A minibinder against a Cyclobacterium ECF sigma factor

The starting design is a 63-residue helical minibinder that lays its third helix across a largely hydrophobic surface of the target, an ECF-subfamily RNA polymerase sigma-70 factor from Cyclobacterium. All structures and binding outcomes here come from computation, and none has been measured.

Target sequence: MHLHESPKLKKLIDQCCRGQTKAQYALFKQTYSYAMGICARFSSGPEEAKEILNDGFLKVFTQIKRYSPDLSFAGWIRRIMINTAIDHYRKNKKYTESHTGIEQVPDRPDMNHTLAQMHSEDILQLVQDLPPAYRMVFTLHVVEEFSHKEIAGILGISMGTSKSNLSKARLRLQQALNKISTSTEQVYGKE

Starting design: MELKEFRKKLKKGMTLKEAKKAADEVLKDKKADEAIDVIFLGVAYKDFKDFKFIKYVAEKYLK

Co-folded model of the target and the binder:
Amino acid sequence: MHLHESPKLKKLIDQCCRGQTKAQYALFKQTYSYAMGICARFSSGPEEAKEILNDGFLKVFTQIKRYSPDLSFAGWIRRIMINTAIDHYRKNKKYTESHTGIEQVPDRPDMNHTLAQMHSEDILQLVQDLPPAYRMVFTLHVVEEFSHKEIAGILGISMGTSKSNLSKARLRLQQALNKISTSTEQVYGKE
Amino acid sequence: MELKEFRKKLKKGMTLKEAKKAADEVLKDKKADEAIDVIFLGVAYKDFKDFKFIKYVAEKYLK
């Protein structure tokens, strides 16, 4: 999802800097899909994605006067949403680690469709089904281009753990995609 | 091509044909790990209709 920086968006940003509530709502509506796309990749599902998004937008509106042209507005929103997701993970990590083990992530329900019928939301679900520690490293490293050194500092883990979590995330995603490919081969064959 | 350059081209936009060719260049000597990365970058930028790109990469590089 791309965020178009139209003259309308620039006007909304200026109005938000003046504290205009109607402009805040309009800006939220116009940027929602872009911001939700970012938050969803850090989340286990739509409820957690919404929590991160809402916290992120509170920061957007309190910090919008500090927006600098050094970044595009899209880049600035992205930075806020990523930082909010990291903070959310850290908060929940303290709670979740009392339940951490090699979890049997529940298998997805049987997929009743082929790779040809899949949508981007189905592939996103594979990331959302990852254990939280694996998902954080995968999204930060692969999508958001953080180095293992940066991830180690951000998440309070070793570089070795960051590399291991990435490897495990990739393996789980590969296995999930191979199951879909194998099911497609068995059902349809080459036609 | 390197994954960094592929990422840049995705951000600017590519046709399906261009993306398949770029993915082949990224993945010519590469392991399944980079195929996973290429797939999820395609999802993140949502440039491809009906997952034809994802299907192409998965069938060619993850089998």
């Amino acid at each position: 999802m791309h965020l178009h920086e139209s003259p309308k968006l620039k006007k909304l940003i200026d109005q938000c800097c003046r504290g205009q509530t109607k402009a805040q709502y309009a800006l939220f509506k116009q940027t929602y899909s872009y911001a939700m796309g970012i938050c969803a990749r850090f989340s286990s599902g739509p409820e957690e994605a919404k929590e991160i998004l809402n916290d992120g937008f509170l920061k957007v509106f309190t910090q919008i006067k500090r927006y600098s042209p050094d970044l595009s507005f899209a880049g600035w929103i992205r930075r806020i949403m990523i930082n909010t997701a990291i903070d959310h993970y850290r908060k929940n990590k303290k709670y979740t680690e009392s339940h951490t083990g090699i979890e049997q992530v529940p298998d997805r329900p049987d997929m009743n469709h082929t790779l040809a019928q899949m949508h981007s939301e189905d592939i996103l679900q594979l990331v959302q089904d990852l254990p939280p520690a694996y998902r954080m490293v995968f999204t930060l490293h692969v999508v958001e281009e953080f180095s293992h050194k940066e991830i180690a500092g951000i998440l309070g883990i070793s570089m070795g753990t960051s590399k291991s979590n990435l490897s495990k995330a990739r393996l789980r995603l590969q296995q999930a995609l191979n199951k879909i490919s194998t099911s497609t081969e068995q059902v349809y064959g080459k036609e | 091509m390197e994954l960094k350059e592929f990422r840049k081209k995705l951000k600017k936009g590519m046709t399906l044909k261009e993306a398949k060719k770029a993915a082949d260049e990224v993945l010519k000597d590469k392991k399944a790990d980079e195929a996973i990365d290429v797939i999820f970058l395609g999802v993140a930028y949502k440039d491809f209709k009906d997952f034809k790109f994802i299907k192409y990469v998965a069938e060619k590089y993850l089998k």

Residues belong to the binder unless marked as the target's. On helix 3, Ile36, Ile39, Phe40 and Val43 cover a patch that includes target Ile123, Val127, Phe138, Leu173 and Leu177, while Asp37 pairs with target Arg170. From helix 1, Arg7 and Lys11 form salt bridges with target Glu145. The loop after helix 3 and parts of helix 4 supply further packing.

Mutant 1. D37S replaces the aspartate that packs on target Val142 and forms a salt bridge with target Arg170. Predicted binding is sharply reduced. Serine hydrogen-bonds to the arginine but offers neither the charge nor the valine contact, which probably explains the loss. The starting design remains the current lead.

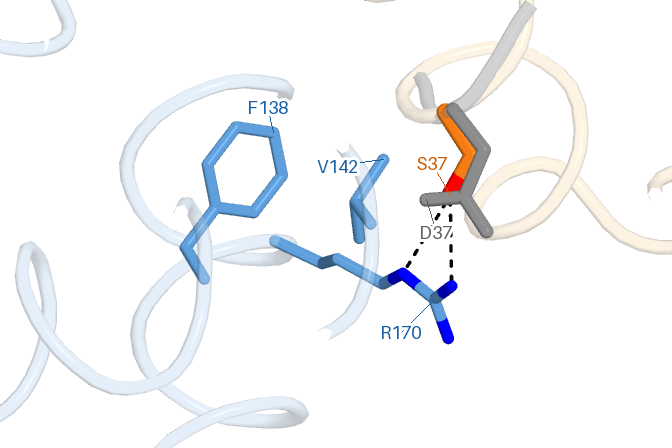
D37S near target Phe138, Val142 and Arg170, with the old side chain gray, the new one orange and target residues blue. Throughout, dashed lines are the polar contacts of just the one model drawn; the text follows the consensus of the predictions, so the two can differ.

Mutant 2. L41Y enlarges a helix 3 residue that only grazes target Val142 and Val143. Predicted binding is essentially unchanged. The tyrosine packs on target Val143 and Glu145 and hydrogen-bonds to the latter, but these peripheral contacts apparently add little. Leucine stays.

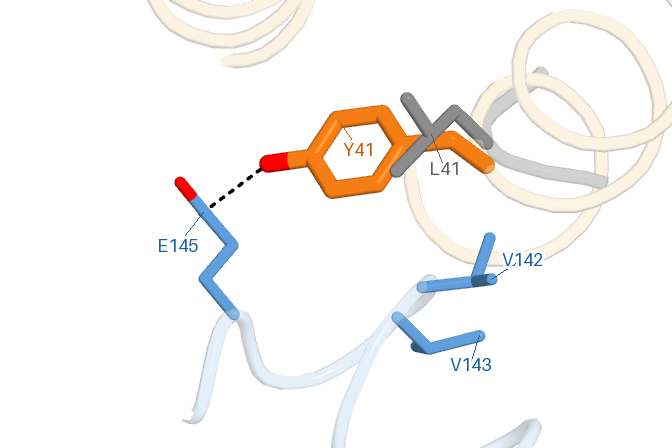
L41Y beside target Val142, Val143 and Glu145.

Mutant 3. D37N puts an amide in place of the carboxylate paired with target Arg170. The mutant is predicted to bind far worse and is dropped. Asparagine has nearly the same shape, still packs on target Val142 and hydrogen-bonds to the arginine, so the missing negative charge is the likely cause.

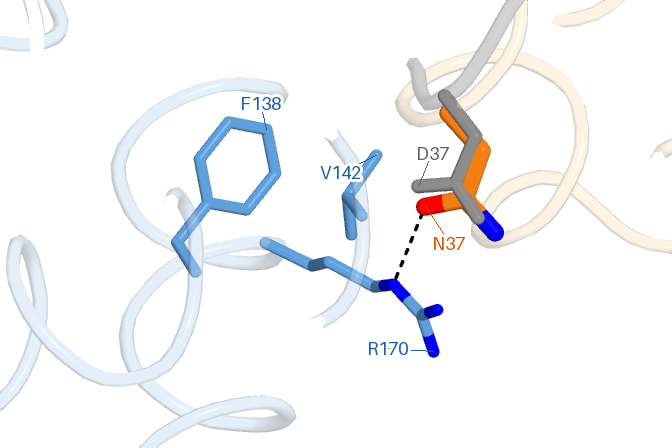
D37N with target Phe138, Val142 and Arg170.

Mutant 4. D37M and F40V replace both the partner of target Arg170 and the ring resting on target Ile123, Val127, Phe138 and Leu173. The pair is predicted to impair binding severely and is discarded. The modelled placement is too uncertain to assign contacts. Losing the charge could be enough, so the valine's share is unknown.

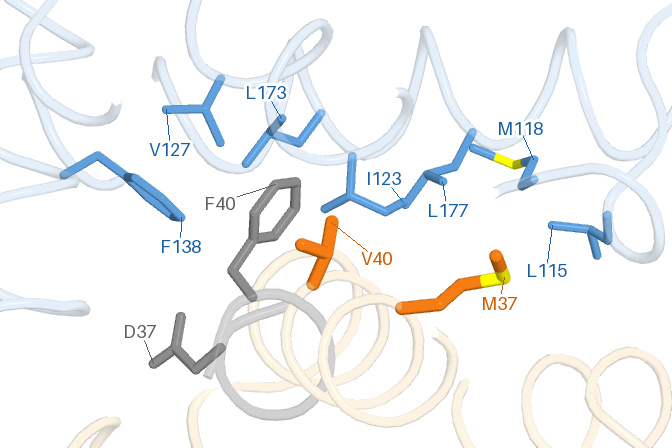
F40V and D37M, with target residues including Ile123, Val127, Phe138 and Leu173.

Mutant 5. A58Y introduces a large ring on helix 4, where alanine has no consistent contact with the target. This is predicted to improve binding, and the mutant becomes the current lead. Tyr58 packs on target Leu115, Leu177, Asn178 and Ser181 and hydrogen-bonds to that asparagine. A ring with a polar tip seems well suited to this previously unfilled, partly polar site.

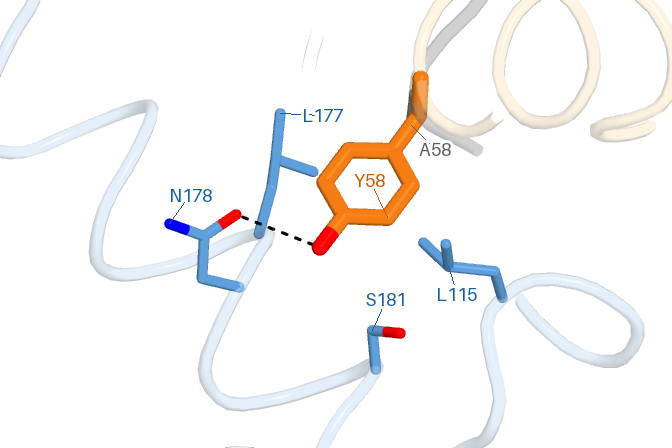
A58Y among target Leu115, Leu177, Asn178 and Ser181.

Mutant 6. F40M swaps out the phenylalanine that, in the current lead, touches target Ile123, Leu126, Val127, Phe138 and Leu173. Predicted binding is reduced, so phenylalanine stays. Methionine no longer reaches target Leu126 or Val127, and a salt bridge from Asp33 to target Arg170 disappears. The slimmer, flexible chain probably fills the patch less completely.

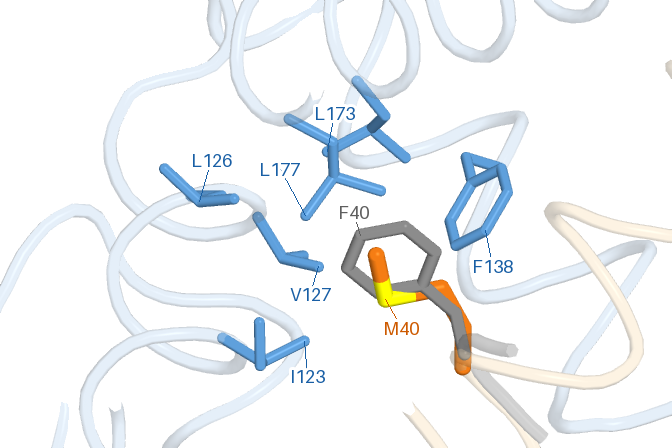
F40M against target Ile123, Leu126, Val127, Phe138 and Leu173.

Mutant 7. D33N and F40I alter that salt bridge to target Arg170 and the central ring together. The mutant is predicted to bind worse and is set aside. Asn33 hardly reaches the arginine, while Ile40 misses target Ile123 and Leu126. Either the lost charge or the reduced packing could be responsible.

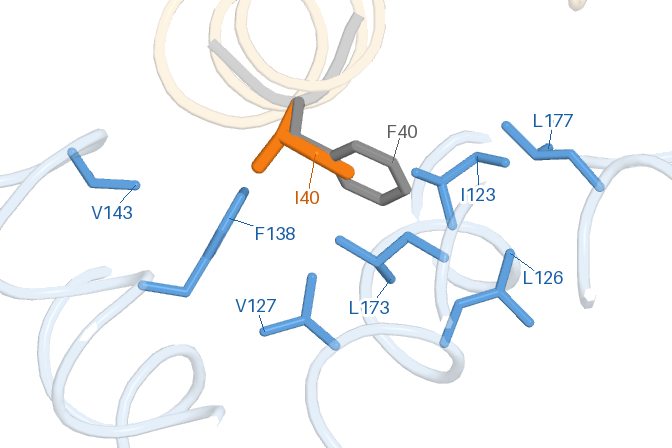
F40I with target Ile123, Leu126, Val127, Phe138 and Leu173.

Mutant 8. F51G removes a loop side chain that lies on target Leu115, Gln117, Met118, His119 and Ile123. Predicted binding holds about level, and the current lead is retained. Gly51 makes a backbone-to-backbone hydrogen bond with target Met118, which may offset the lost packing.

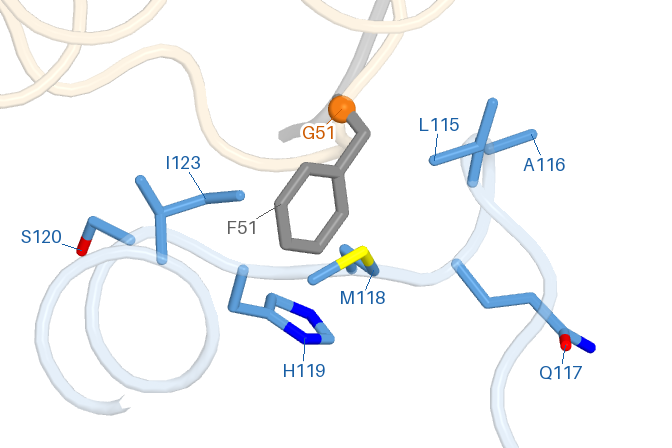
F51G beside target Leu115 through Ser120 and Ile123.

Mutant 9. L62F places a ring near the end of helix 4, where leucine packs on target Gln174. The replacement is predicted to impair binding greatly and is not kept. Phenylalanine touches the same glutamine, so the contacts do not explain the result. The larger ring may simply be hard to accommodate.

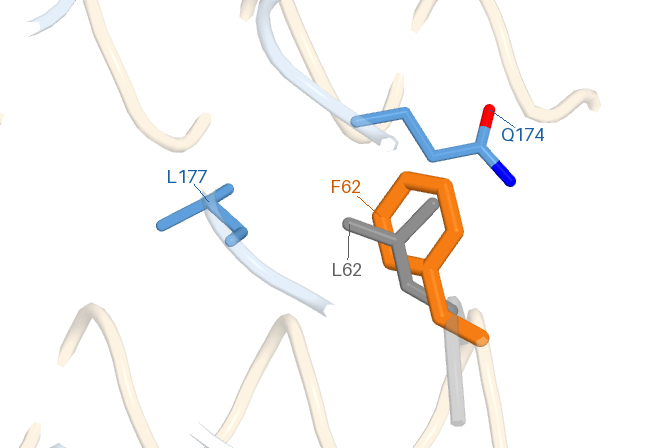
L62F near target Gln174 and Leu177.

Mutant 10. F51M and L62A replace the loop ring near target Met118 and the leucine on target Gln174. Predicted binding scarcely changes, and neither is adopted. Met51 keeps part of the old packing, and the Ala62 backbone hydrogen-bonds to the glutamine. Neither original side chain appears essential, although opposing effects could be cancelling.

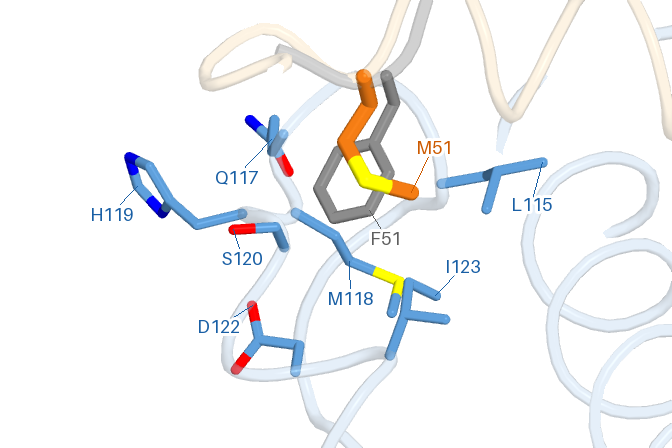
F51M with target residues including Met118, His119 and Ile123.

Mutant 11. Y45V and L62S replace a helix 3 tyrosine that hydrogen-bonds to the backbone of target Val143, along with the leucine on target Gln174. Predicted binding is greatly reduced, and both are discarded. Val45 makes no lasting contact, Ser62 bonds to the glutamine through its backbone, and Lys11 loses its salt bridge to target Glu145. The apparent tolerance of alanine at 62 casts suspicion on Y45V, but neither replacement is tested alone.

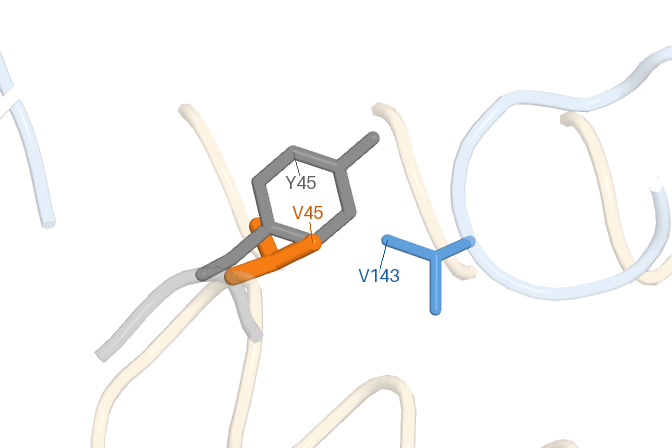
Y45V next to target Val143.

Mutant 12. F51G and I54A trim the loop ring and a helix 4 isoleucine, both of which touch target Ile123. Together they are predicted to improve binding, and both join Tyr58 in the current lead. The backbone of Gly51 hydrogen-bonds to those of target Ala116 and Met118, and that of Lys49 to target Ser120, while Ala54 packs on target Leu115. Since F51G alone is neutral, I54A seems to make the difference, at least alongside glycine. Less bulk probably lets the two backbones approach.

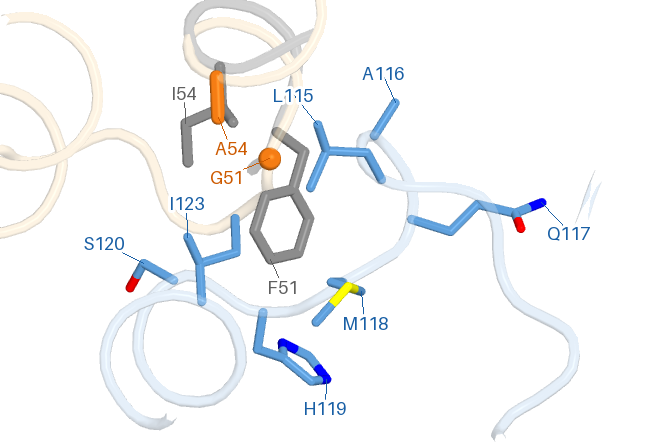
F51G and I54A beside target Leu115 through Ser120 and Ile123.

Mutant 13. K11N and A54N replace the lysine paired with target Glu145 and the alanine on target Leu115. The mutant is predicted to bind much worse and is dropped. The binder shifts, the asparagines only brush the target, and the backbone bonds to target Ala116 and Ser120 are lost. A larger, polar residue at 54 may disturb the close fit, though this pair alone cannot assign the cause.

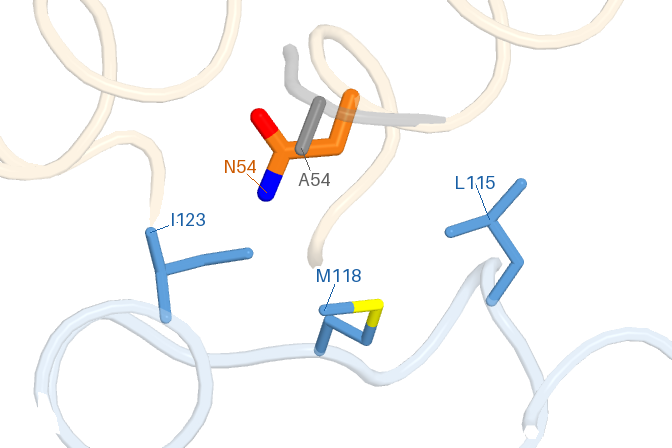
A54N near target Leu115, Met118 and Ile123.

Mutant 14. K46G removes a side chain just after helix 3 that has no regular contact with the target. Predicted binding is improved, and Gly46 enters the current lead. Glycine makes no regular contact either, leaving the gain unexplained by the interface. Its backbone freedom might help the chain turn into the loop.

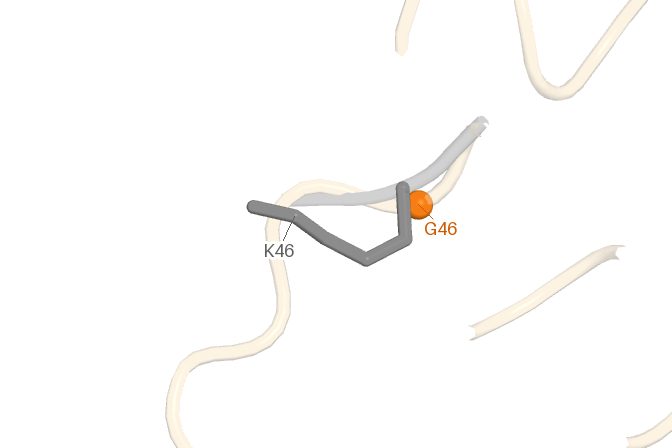
K46G, with no target residue close enough to be drawn.

Mutant 15. K11N alone replaces a lysine that now only skims target Glu145. Predicted binding is about the same, so lysine stays. The Asn11 backbone hydrogen-bonds to target His2, and Arg7 switches its backbone partner from target Val142 to Val143. This tolerance points to A54N as the main problem in mutant 13, although the background now includes Gly46.

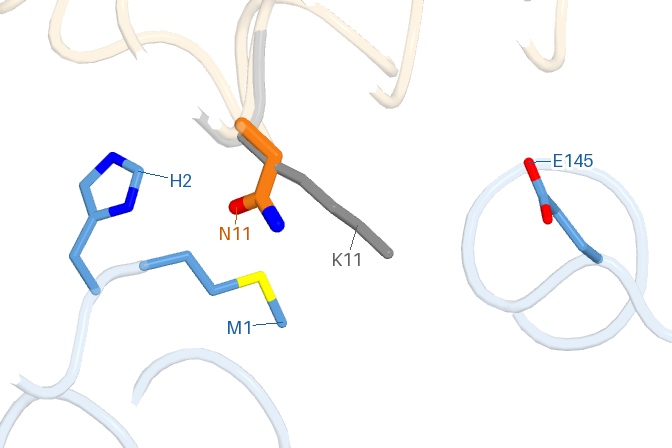
K11N with target Met1, His2 and Glu145.

Mutant 16. K55I replaces a helix 4 lysine that packs on target Leu115 and Ala116. The mutant is predicted to bind about as well as the current lead and is not adopted. Isoleucine keeps the leucine contact, but Gly51 loses its bond to target Ala116 and Ala54 its packing on target Leu115. Extra hydrophobicity here seems to bring no net benefit.

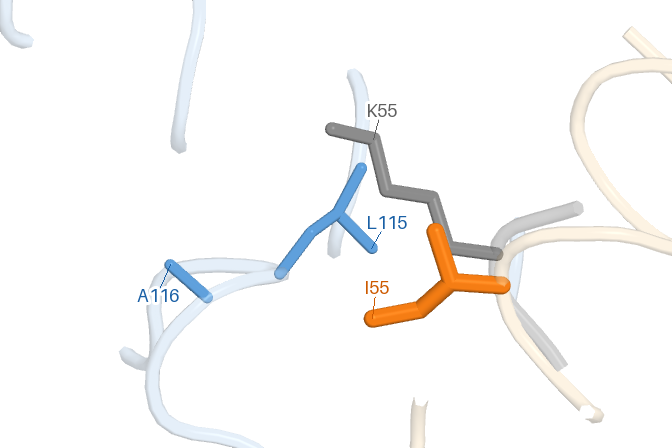
K55I beside target Leu115 and Ala116.

Mutant 17. I36Y enlarges the helix 3 residue seated among target Phe138, Arg170, Leu173 and Gln174. This is predicted to impair binding heavily, and isoleucine stays. Tyrosine keeps only the glutamine contact and reaches toward target Leu177, while Asp33 loses its salt bridge to target Arg170. The ring is probably too large for the recess.

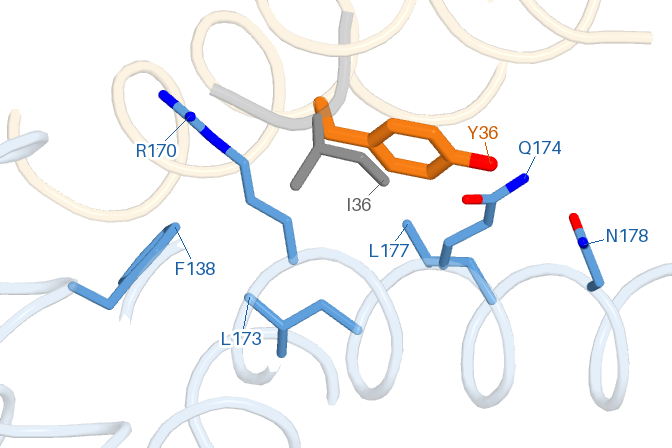
I36Y among target residues including Phe138, Arg170, Leu173, Gln174 and Leu177.

The best design overall is mutant 14, which carries K46G, F51G, I54A and A58Y. It is predicted to bind far better than the starting design, and its interface is modelled with confidence.

Final design: MELKEFRKKLKKGMTLKEAKKAADEVLKDKKADEAIDVIFLGVAYGDFKDGKFAKYVYEKYLK

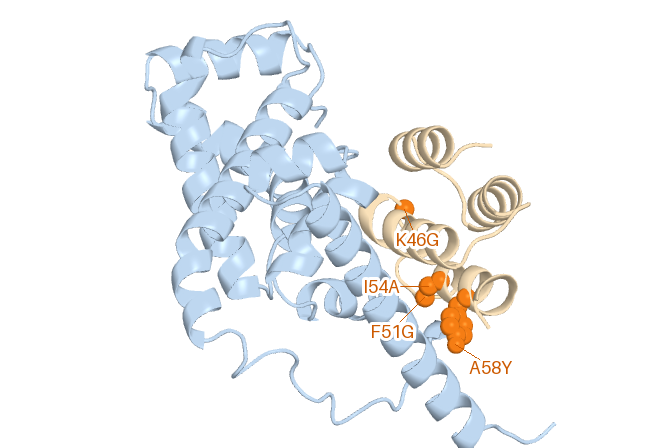
The final complex, with the target pale blue, the binder pale orange and side chains that differ from the start as orange spheres.

Against this target, the predictions favor a closely fitted hydrophobic center: a compact branched side chain at 36 near target Phe138 and Leu173, and phenylalanine at 40 spanning the patch out to target Ile123 and Leu126. Target Arg170 calls for a negative charge at 37, with Asp33 as possible support. Tyrosine at 58 suits the mixed surface around target Leu177 and Asn178. Tyr45 is prudent to keep, though its contribution is not isolated.

Along target Leu115 to Ser120, the predictions favor small residues at 51 and 54 together, allowing backbone hydrogen bonds, and they also prefer glycine at 46. Positions 11, 41 and 55 tolerate the replacements tried. The changes to avoid are a neutral residue at 37, a bulky ring at 36 or 62, a slimmer side chain at 40 and, probably, a larger polar one at 54.